The target is a cupin domain-containing protein from Balneolaceae.

Target sequence: MAKKEGQFFTKEKTKVETLERGIHHWFSRPDITESDDLIVVKVDLEPGGGHPFHIHPTMDEVIYIISGQAEQWLEKDVKNLGPGEAVYIPKKMVHATFNSGKEALSFLAILSPAADLEGSMVYVDKEEPWKSLKKSAN

Starting nanobody, numbered sequentially along the chain: QVKLEESGGGLVQAGGSLRLSCAASGSLSRFLFVGWFRQAPGKEREFVADILIPLDITYYADSVKGRFTIYRDNYKNTVYLQMNSLKPEDTAVYYCNAIELGSSDEYWGQGTQVTVSS

All structures and binding outcomes described here come from computation rather than measurement.

## Trial 1: Asp50 and Leu52

Against the target, the form with tryptophan in place of Asp50 and lysine in place of Leu52 is predicted to perform far worse than the template (the best design so far, here the starting nanobody). In the template, these CDR2 residues make a salt bridge with target Lys92 and pack against target Ile55, respectively. The variant has no reliable pose, plausibly because it removes an acid and puts a positive charge on a nonpolar surface.

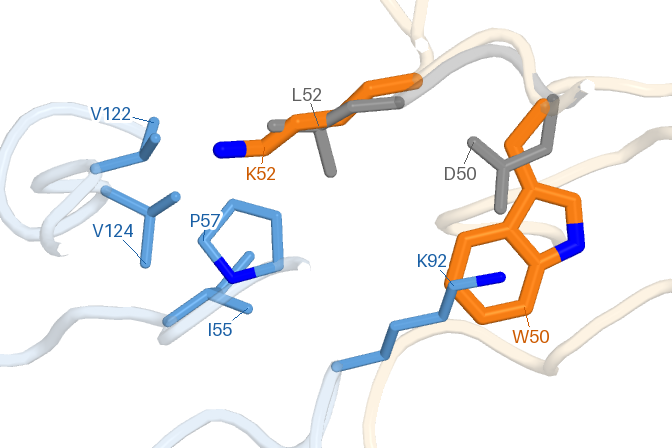
Trp50 and Lys52 laid onto the template's pose near target Ile55 and Lys92, with old side chains gray, new ones orange and target residues blue. Dashes in these pictures mark polar contacts in a single prediction; a bond that most other predictions lack is treated as absent in the text.

## Trial 2: Asp50 and Gly102

With asparagine in place of Asp50 and phenylalanine in place of Gly102, the binder is predicted to underperform the template by a wide margin. Asparagine keeps the size of aspartate but lacks the charge that pairs with target Lys92. Gly102, in CDR3, only grazes target Glu75, Lys76 and Trp130. No dependable complex emerges, and either mutation could be responsible.

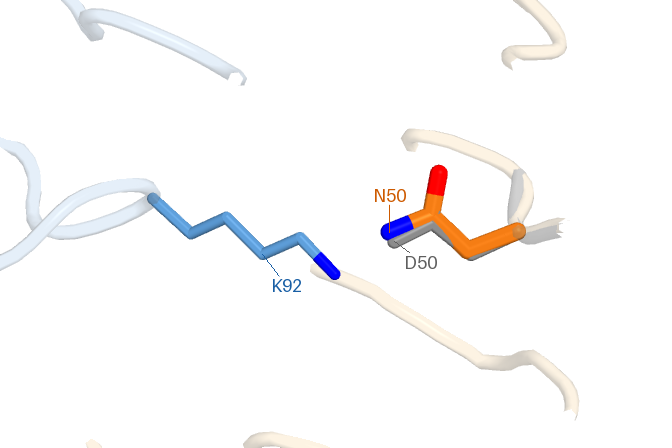
Asn50 laid onto the template's pose beside target Lys92.

## Trial 3: Leu52

Phenylalanine in place of Leu52, in CDR2, strongly disfavors predicted binding. The leucine rests against target Ile55, whereas the variant finds no convincing pose. Both side chains are hydrophobic, so this single mutation suggests that the site is selective for size or shape.

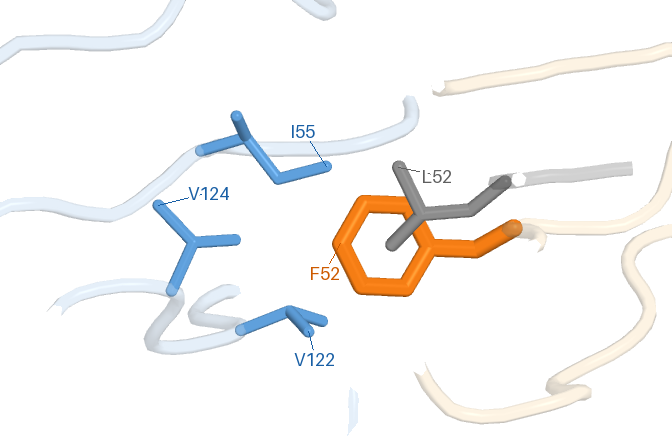
Phe52 with target Ile55, Val122 and Val124.

## Trial 4: Ser103 and Ser104

The form with threonine in place of Ser103 and tryptophan in place of Ser104 is predicted to perform far better than the template. At CDR3 position 103, threonine only brushes target Glu75, as serine did. Ser104 scarcely reached target Met93, but Trp104 packs against target Glu75, Pro90, Lys92 and Met93. Covering this loop surface with a broad ring probably explains the gain, although neither mutation is tested alone. Both enter the template.

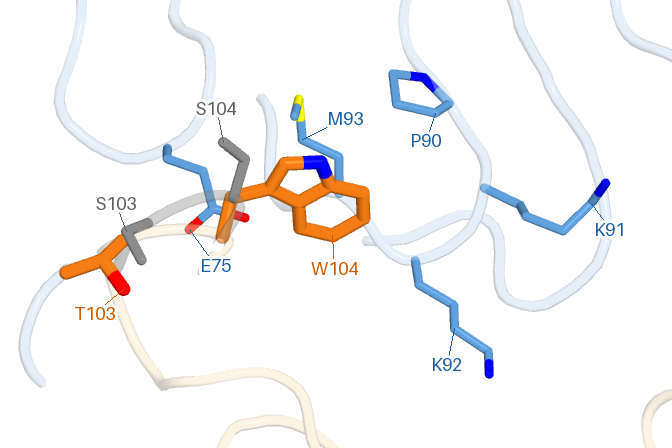
Thr103 and Trp104 with target Glu75, Pro90, Lys92 and Met93.

## Trial 5: Pro54 and Ile99

With arginine in place of Pro54 and valine in place of Ile99, the binder is expected to fall far short of the template. Pro54, in CDR2, packs against target Glu127, and Ile99, in CDR3, against target Lys92. Arginine could in principle pair with the glutamate, yet no reliable pose results. Losing proline's rigidity or shortening the side chain at 99 may be the cause.

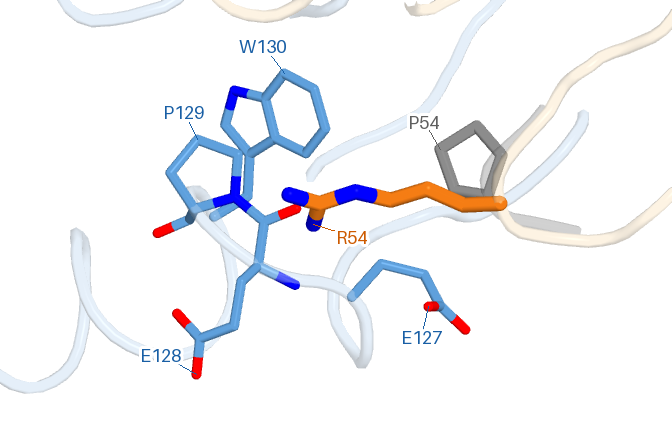
Arg54 laid onto the template's pose near target Glu127 and Glu128.

## Trial 6: Leu101

Lysine in place of Leu101, in CDR3, favors predicted binding. Like leucine, it packs against Pro129 and Trp130 in a target helix, and it adds a hydrogen bond to the backbone of target Glu128. The backbone of binder Gly102 gains a hydrogen bond to target Glu75, while binder Ile99 loosens from target Lys92. A long carbon chain with a polar tip appears to suit this partly nonpolar site, and Lys101 is carried forward.

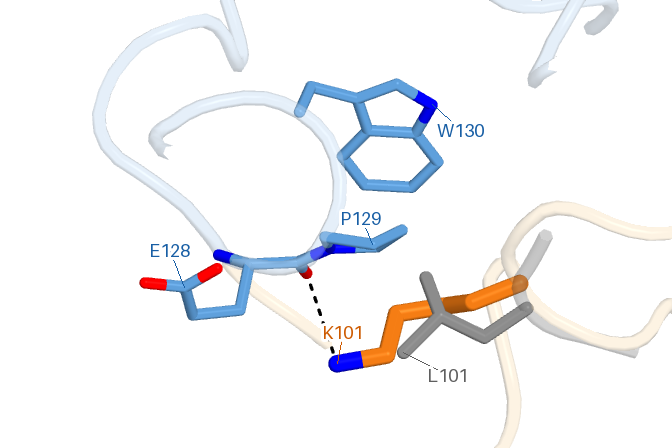
Lys101 with target Glu128, Pro129 and Trp130.

## Trial 7: Leu32 and Phe33

Against the target, the form with glutamine in place of Leu32 and tryptophan in place of Phe33 is predicted to perform better than the template. In CDR1, Gln32 keeps leucine's packing on target Ile55 and Val94 and now hydrogen-bonds to target Trp130. Phe33 packed only on target Lys92. Trp33 also reaches target Ile55 and Pro57, and it hydrogen-bonds to the Lys92 backbone, which a phenyl ring cannot do.

Binder Leu52 and Ile57 gain packing on target Val122, while Lys101 loses its hold on target Glu128 and Trp130. The combination of packing and hydrogen bonding in CDR1 seems to outweigh that loss, and both mutations join the template.

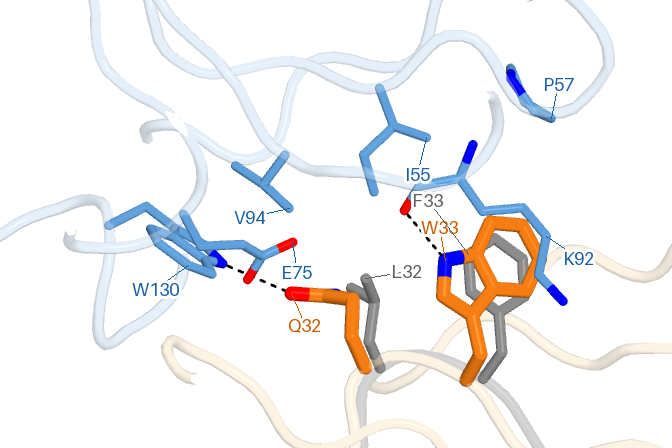
Gln32 and Trp33 with target Ile55, Pro57, Lys92, Val94 and Trp130.

## Trial 8: Tyr59 and Ile99

With aspartate in place of Tyr59 and leucine in place of Ile99, the binder is predicted to underperform the template severely. Tyr59, in CDR2, lies against target Pro57, whereas Asp59 only skims target Lys92 and forms no salt bridge. Leu99 lacks even the faint Lys92 contact of isoleucine, and binder Lys101 comes away from target Pro129. Losing the ring against the proline is a plausible contributor.

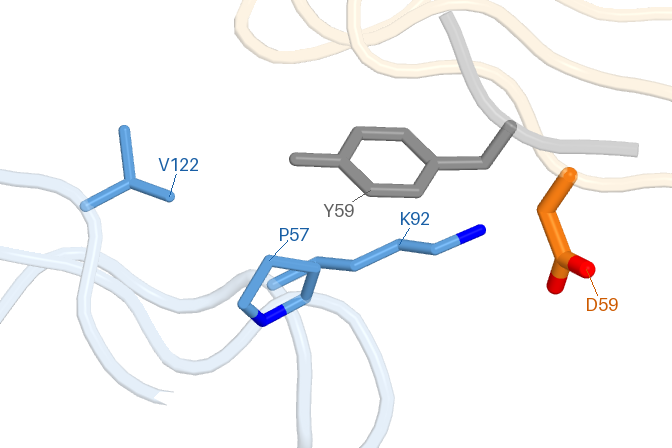
Asp59 with target Pro57 and Lys92.

## Trial 9: Asp50 and Tyr59

Asparagine in place of Asp50, together with tryptophan in place of Tyr59, strongly disfavors predicted binding. The variant cannot be placed with confidence. Position 59 stays aromatic, though bulkier than the tyrosine that packs on target Pro57. The recurring loss of the salt bridge to target Lys92 casts suspicion on position 50.

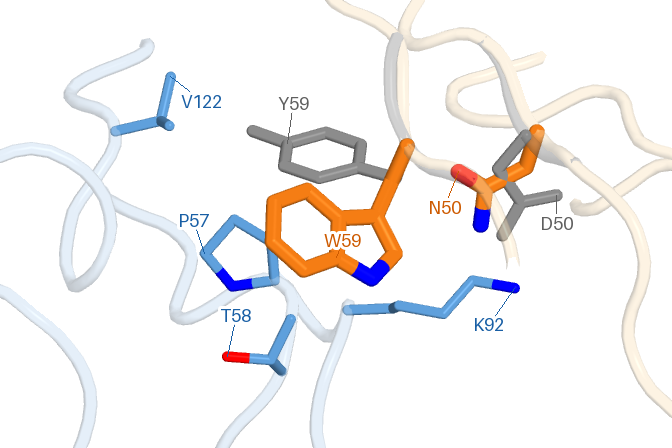
Asn50 and Trp59 laid onto the template's pose near target Pro57 and Lys92.

## Trial 10: Asp50 and Lys101

The form with tyrosine in place of both Asp50 and Lys101 is predicted to perform far worse than the template. The mutations remove the acid paired with target Lys92 and the flexible chain resting on target Pro129. No trustworthy pose remains, which fits a need for negative charge at 50, although Tyr101 may also contribute.

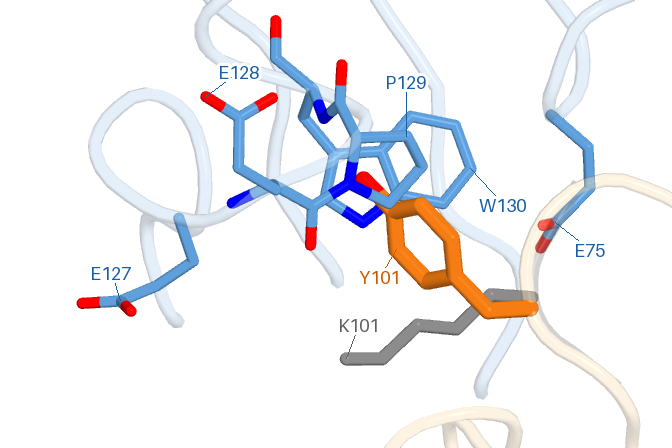
Tyr101 laid onto the template's pose near target Glu128, Pro129 and Trp130.

## Trial 11: Ile99

With proline in place of Ile99, the binder is expected to trail the template by a wide margin. The isoleucine makes only glancing contact with target Lys92, so contacts alone do not explain why the variant has no reliable pose. Proline restricts the backbone and removes its amide hydrogen, which may distort the base of CDR3.

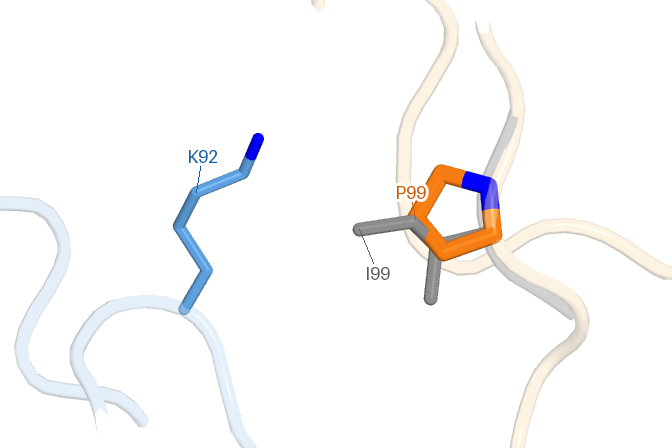
Pro99 laid onto the template's pose near target Lys92.

## Trial 12: Gln32 and Trp33

Isoleucine in place of Gln32, combined with tyrosine in place of Trp33, markedly disfavors predicted binding. Ile32 packs on target Val94 and Trp130 but gives up the hydrogen bond to Trp130 and the contact with target Ile55. Tyr33 keeps both the packing and the backbone hydrogen bond at target Lys92, yet no longer covers target Ile55 and Pro57.

Binder Leu52 and Ile57 also leave target Val122, and Lys101 regains target Glu128 and Trp130 without making up the loss. The hydrogen bond from position 33 therefore seems insufficient without the surrounding contacts.

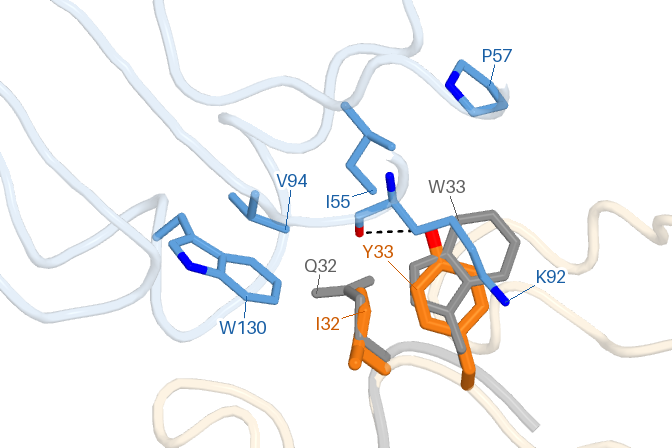
Ile32 and Tyr33 with target Ile55, Pro57, Lys92, Val94 and Trp130.

## Trial 13: Leu55

Against the target, the form with arginine in place of Leu55 is predicted to perform on a par with the template. This CDR2 leucine packs on target Glu127. Arginine instead forms a salt bridge with it and hydrogen-bonds to the backbone of target Tyr123, while binder Leu52 loses contact with target Ile55. The polar gains may be offset by lost packing and the cost of shedding water, and the template keeps Leu55.

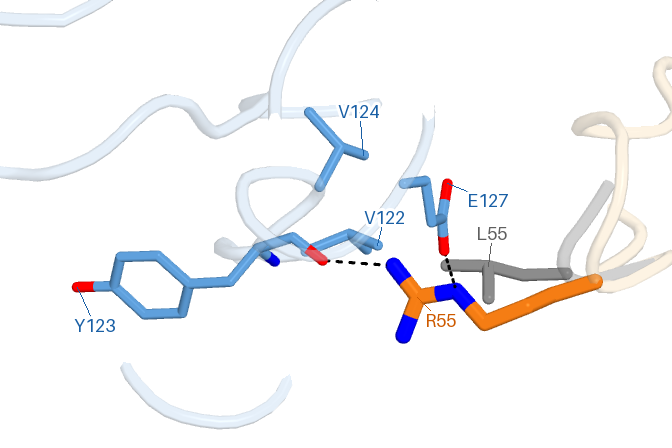
Arg55 with target Tyr123 and Glu127.

## Trial 14: Leu55 and Ile57

With glycine in place of Leu55 and leucine in place of Ile57, the binder is predicted to underperform the template greatly. The original CDR2 side chains pack on target Glu127 and Val122, respectively, and the variant has no convincing pose. Glycine removes a side chain and may loosen the loop, while leucine shifts the branch point facing Val122. Their effects cannot be separated.

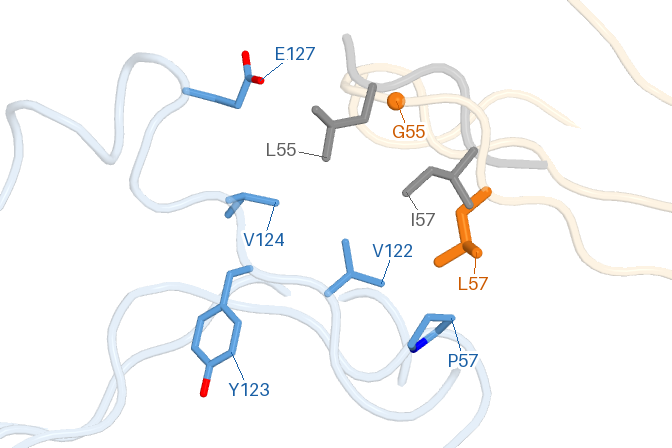
Gly55 and Leu57 with target Val122 and Glu127.

## Trial 15: Trp33 and Leu55

Alanine in place of Trp33, paired with tyrosine in place of Leu55, strongly disfavors predicted binding. No dependable complex is obtained. Alanine can neither span target Ile55, Pro57 and Lys92 nor offer a side-chain hydrogen bond, which is the likelier explanation. A poor fit of tyrosine beside target Glu127 is also possible.

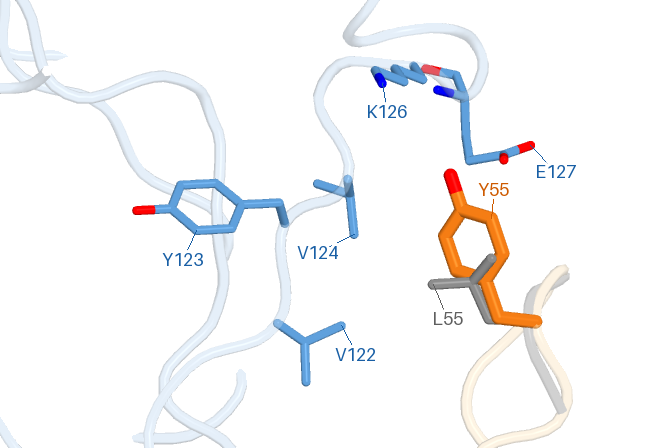
Tyr55 laid onto the template's pose near target Tyr123 and Glu127.

## Trial 16: Tyr59 and Gly102

The form with asparagine in place of Tyr59 and aspartate in place of Gly102 is predicted to perform far worse than the template. Asn59 only grazes target Pro57 and Thr58. Asp102 keeps the backbone hydrogen bond to target Glu75 and packs on target Pro129, but it loses the backbone pairing with target Lys76 and brings a negative charge close to Glu75.

Binder Gln32 trades target Val94 and Trp130 for hydrogen bonds to Glu75 and the Lys92 backbone, and binder Leu52 leaves target Val122. Charge repulsion and the missing ring at 59 may both contribute.

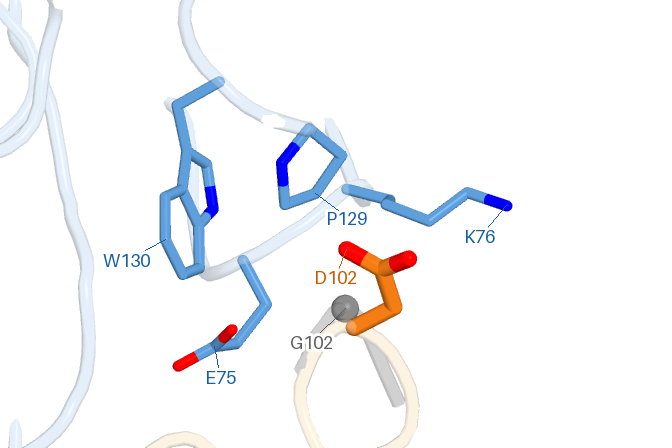
Asp102 with target Glu75, Lys76 and Pro129.

## Trial 17: Leu52 and Gly102

With lysine in place of Leu52 and aspartate in place of Gly102, the binder is expected to fall well below the template. It has no reliable pose, and both charges seem badly placed. Lysine replaces a leucine packed against the nonpolar target residues Ile55 and Val122, while aspartate would again sit near target Glu75.

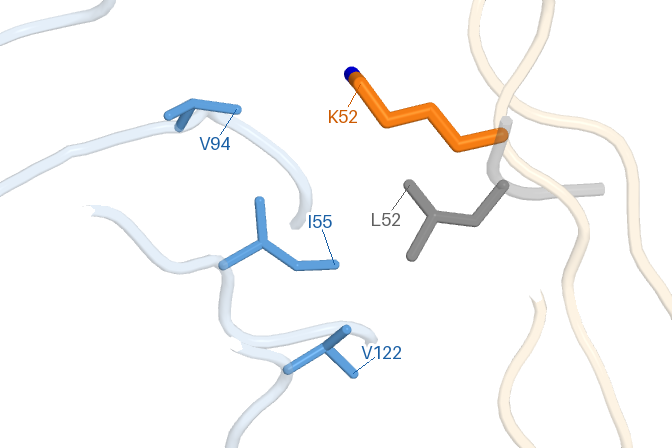
Lys52 with target Ile55, Val94 and Val122.

## Trial 18: Gly102 and Trp104

Leucine in place of Gly102, together with phenylalanine in place of Trp104, has a neutral influence on predicted binding. Leu102 preserves the backbone hydrogen bonds to target Glu75 and Lys76 and adds packing on target Lys76, Pro129, Trp130 and Leu133. Phe104 touches the same target residues as tryptophan.

Binder Ile99 and Lys101 regain packing on target Lys92 and Trp130, respectively, while Leu52 loses target Ile55. Position 102 thus appears to have room for a side chain, though a gain there could mask a cost of the smaller ring at 104. Neither mutation is retained.

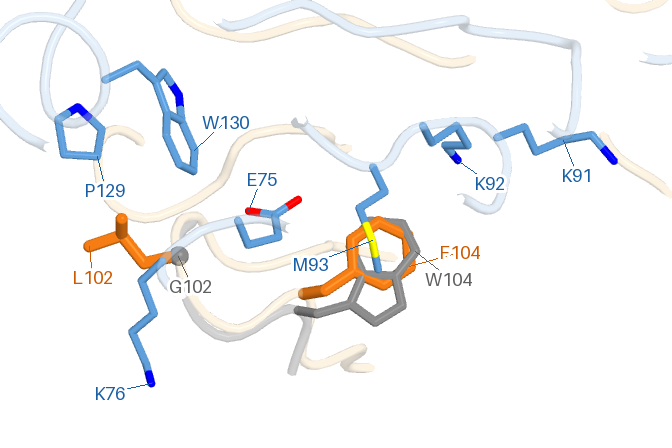
Leu102 and Phe104 with target Glu75, Lys76, Lys92, Met93, Pro129 and Trp130.

## The final design and the target's preferences

The best design is the template established in trial 7, carrying Gln32, Trp33, Lys101, Thr103 and Trp104. Its interface is modelled with confidence, and it is predicted to bind far better than the starting nanobody.

Final sequence: QVKLEESGGGLVQAGGSLRLSCAASGSLSRFQWVGWFRQAPGKEREFVADILIPLDITYYADSVKGRFTIYRDNYKNTVYLQMNSLKPEDTAVYYCNAIEKGTWDEYWGQGTQVTVSS

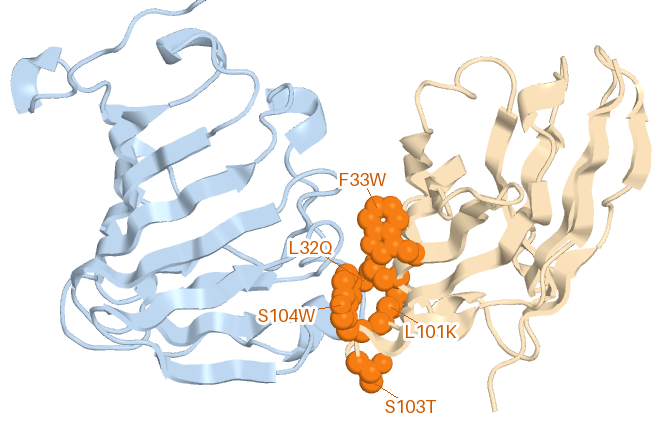
The whole final complex, with the target pale blue, the binder pale orange and the side chains that differ from the start as orange spheres.

The predictions favor a binder that surrounds target Lys92, with an aspartate at 50 for the salt bridge, a tryptophan at 33 that also covers target Ile55 and Pro57, and an aromatic ring at 104 extending over target Pro90 and Met93. Near the target's helix, they favor side chains that combine packing with a polar tip, namely glutamine at 32 and lysine at 101. In CDR2, the preferred arrangement has Leu52 and Ile57 against the target's nonpolar loop residues, Tyr59 on target Pro57, and Pro54 and Leu55 beside target Glu127. Arginine is tolerated at 55, as is leucine at 102 in company with Phe104.

The predictions argue most directly against phenylalanine at 52 and proline at 99, each tested alone. Paired mutations further suggest that it is best to avoid removing the acid at 50, shrinking the ring at 33, or placing lysine at 52, small polar residues at 59 or an acid at 102.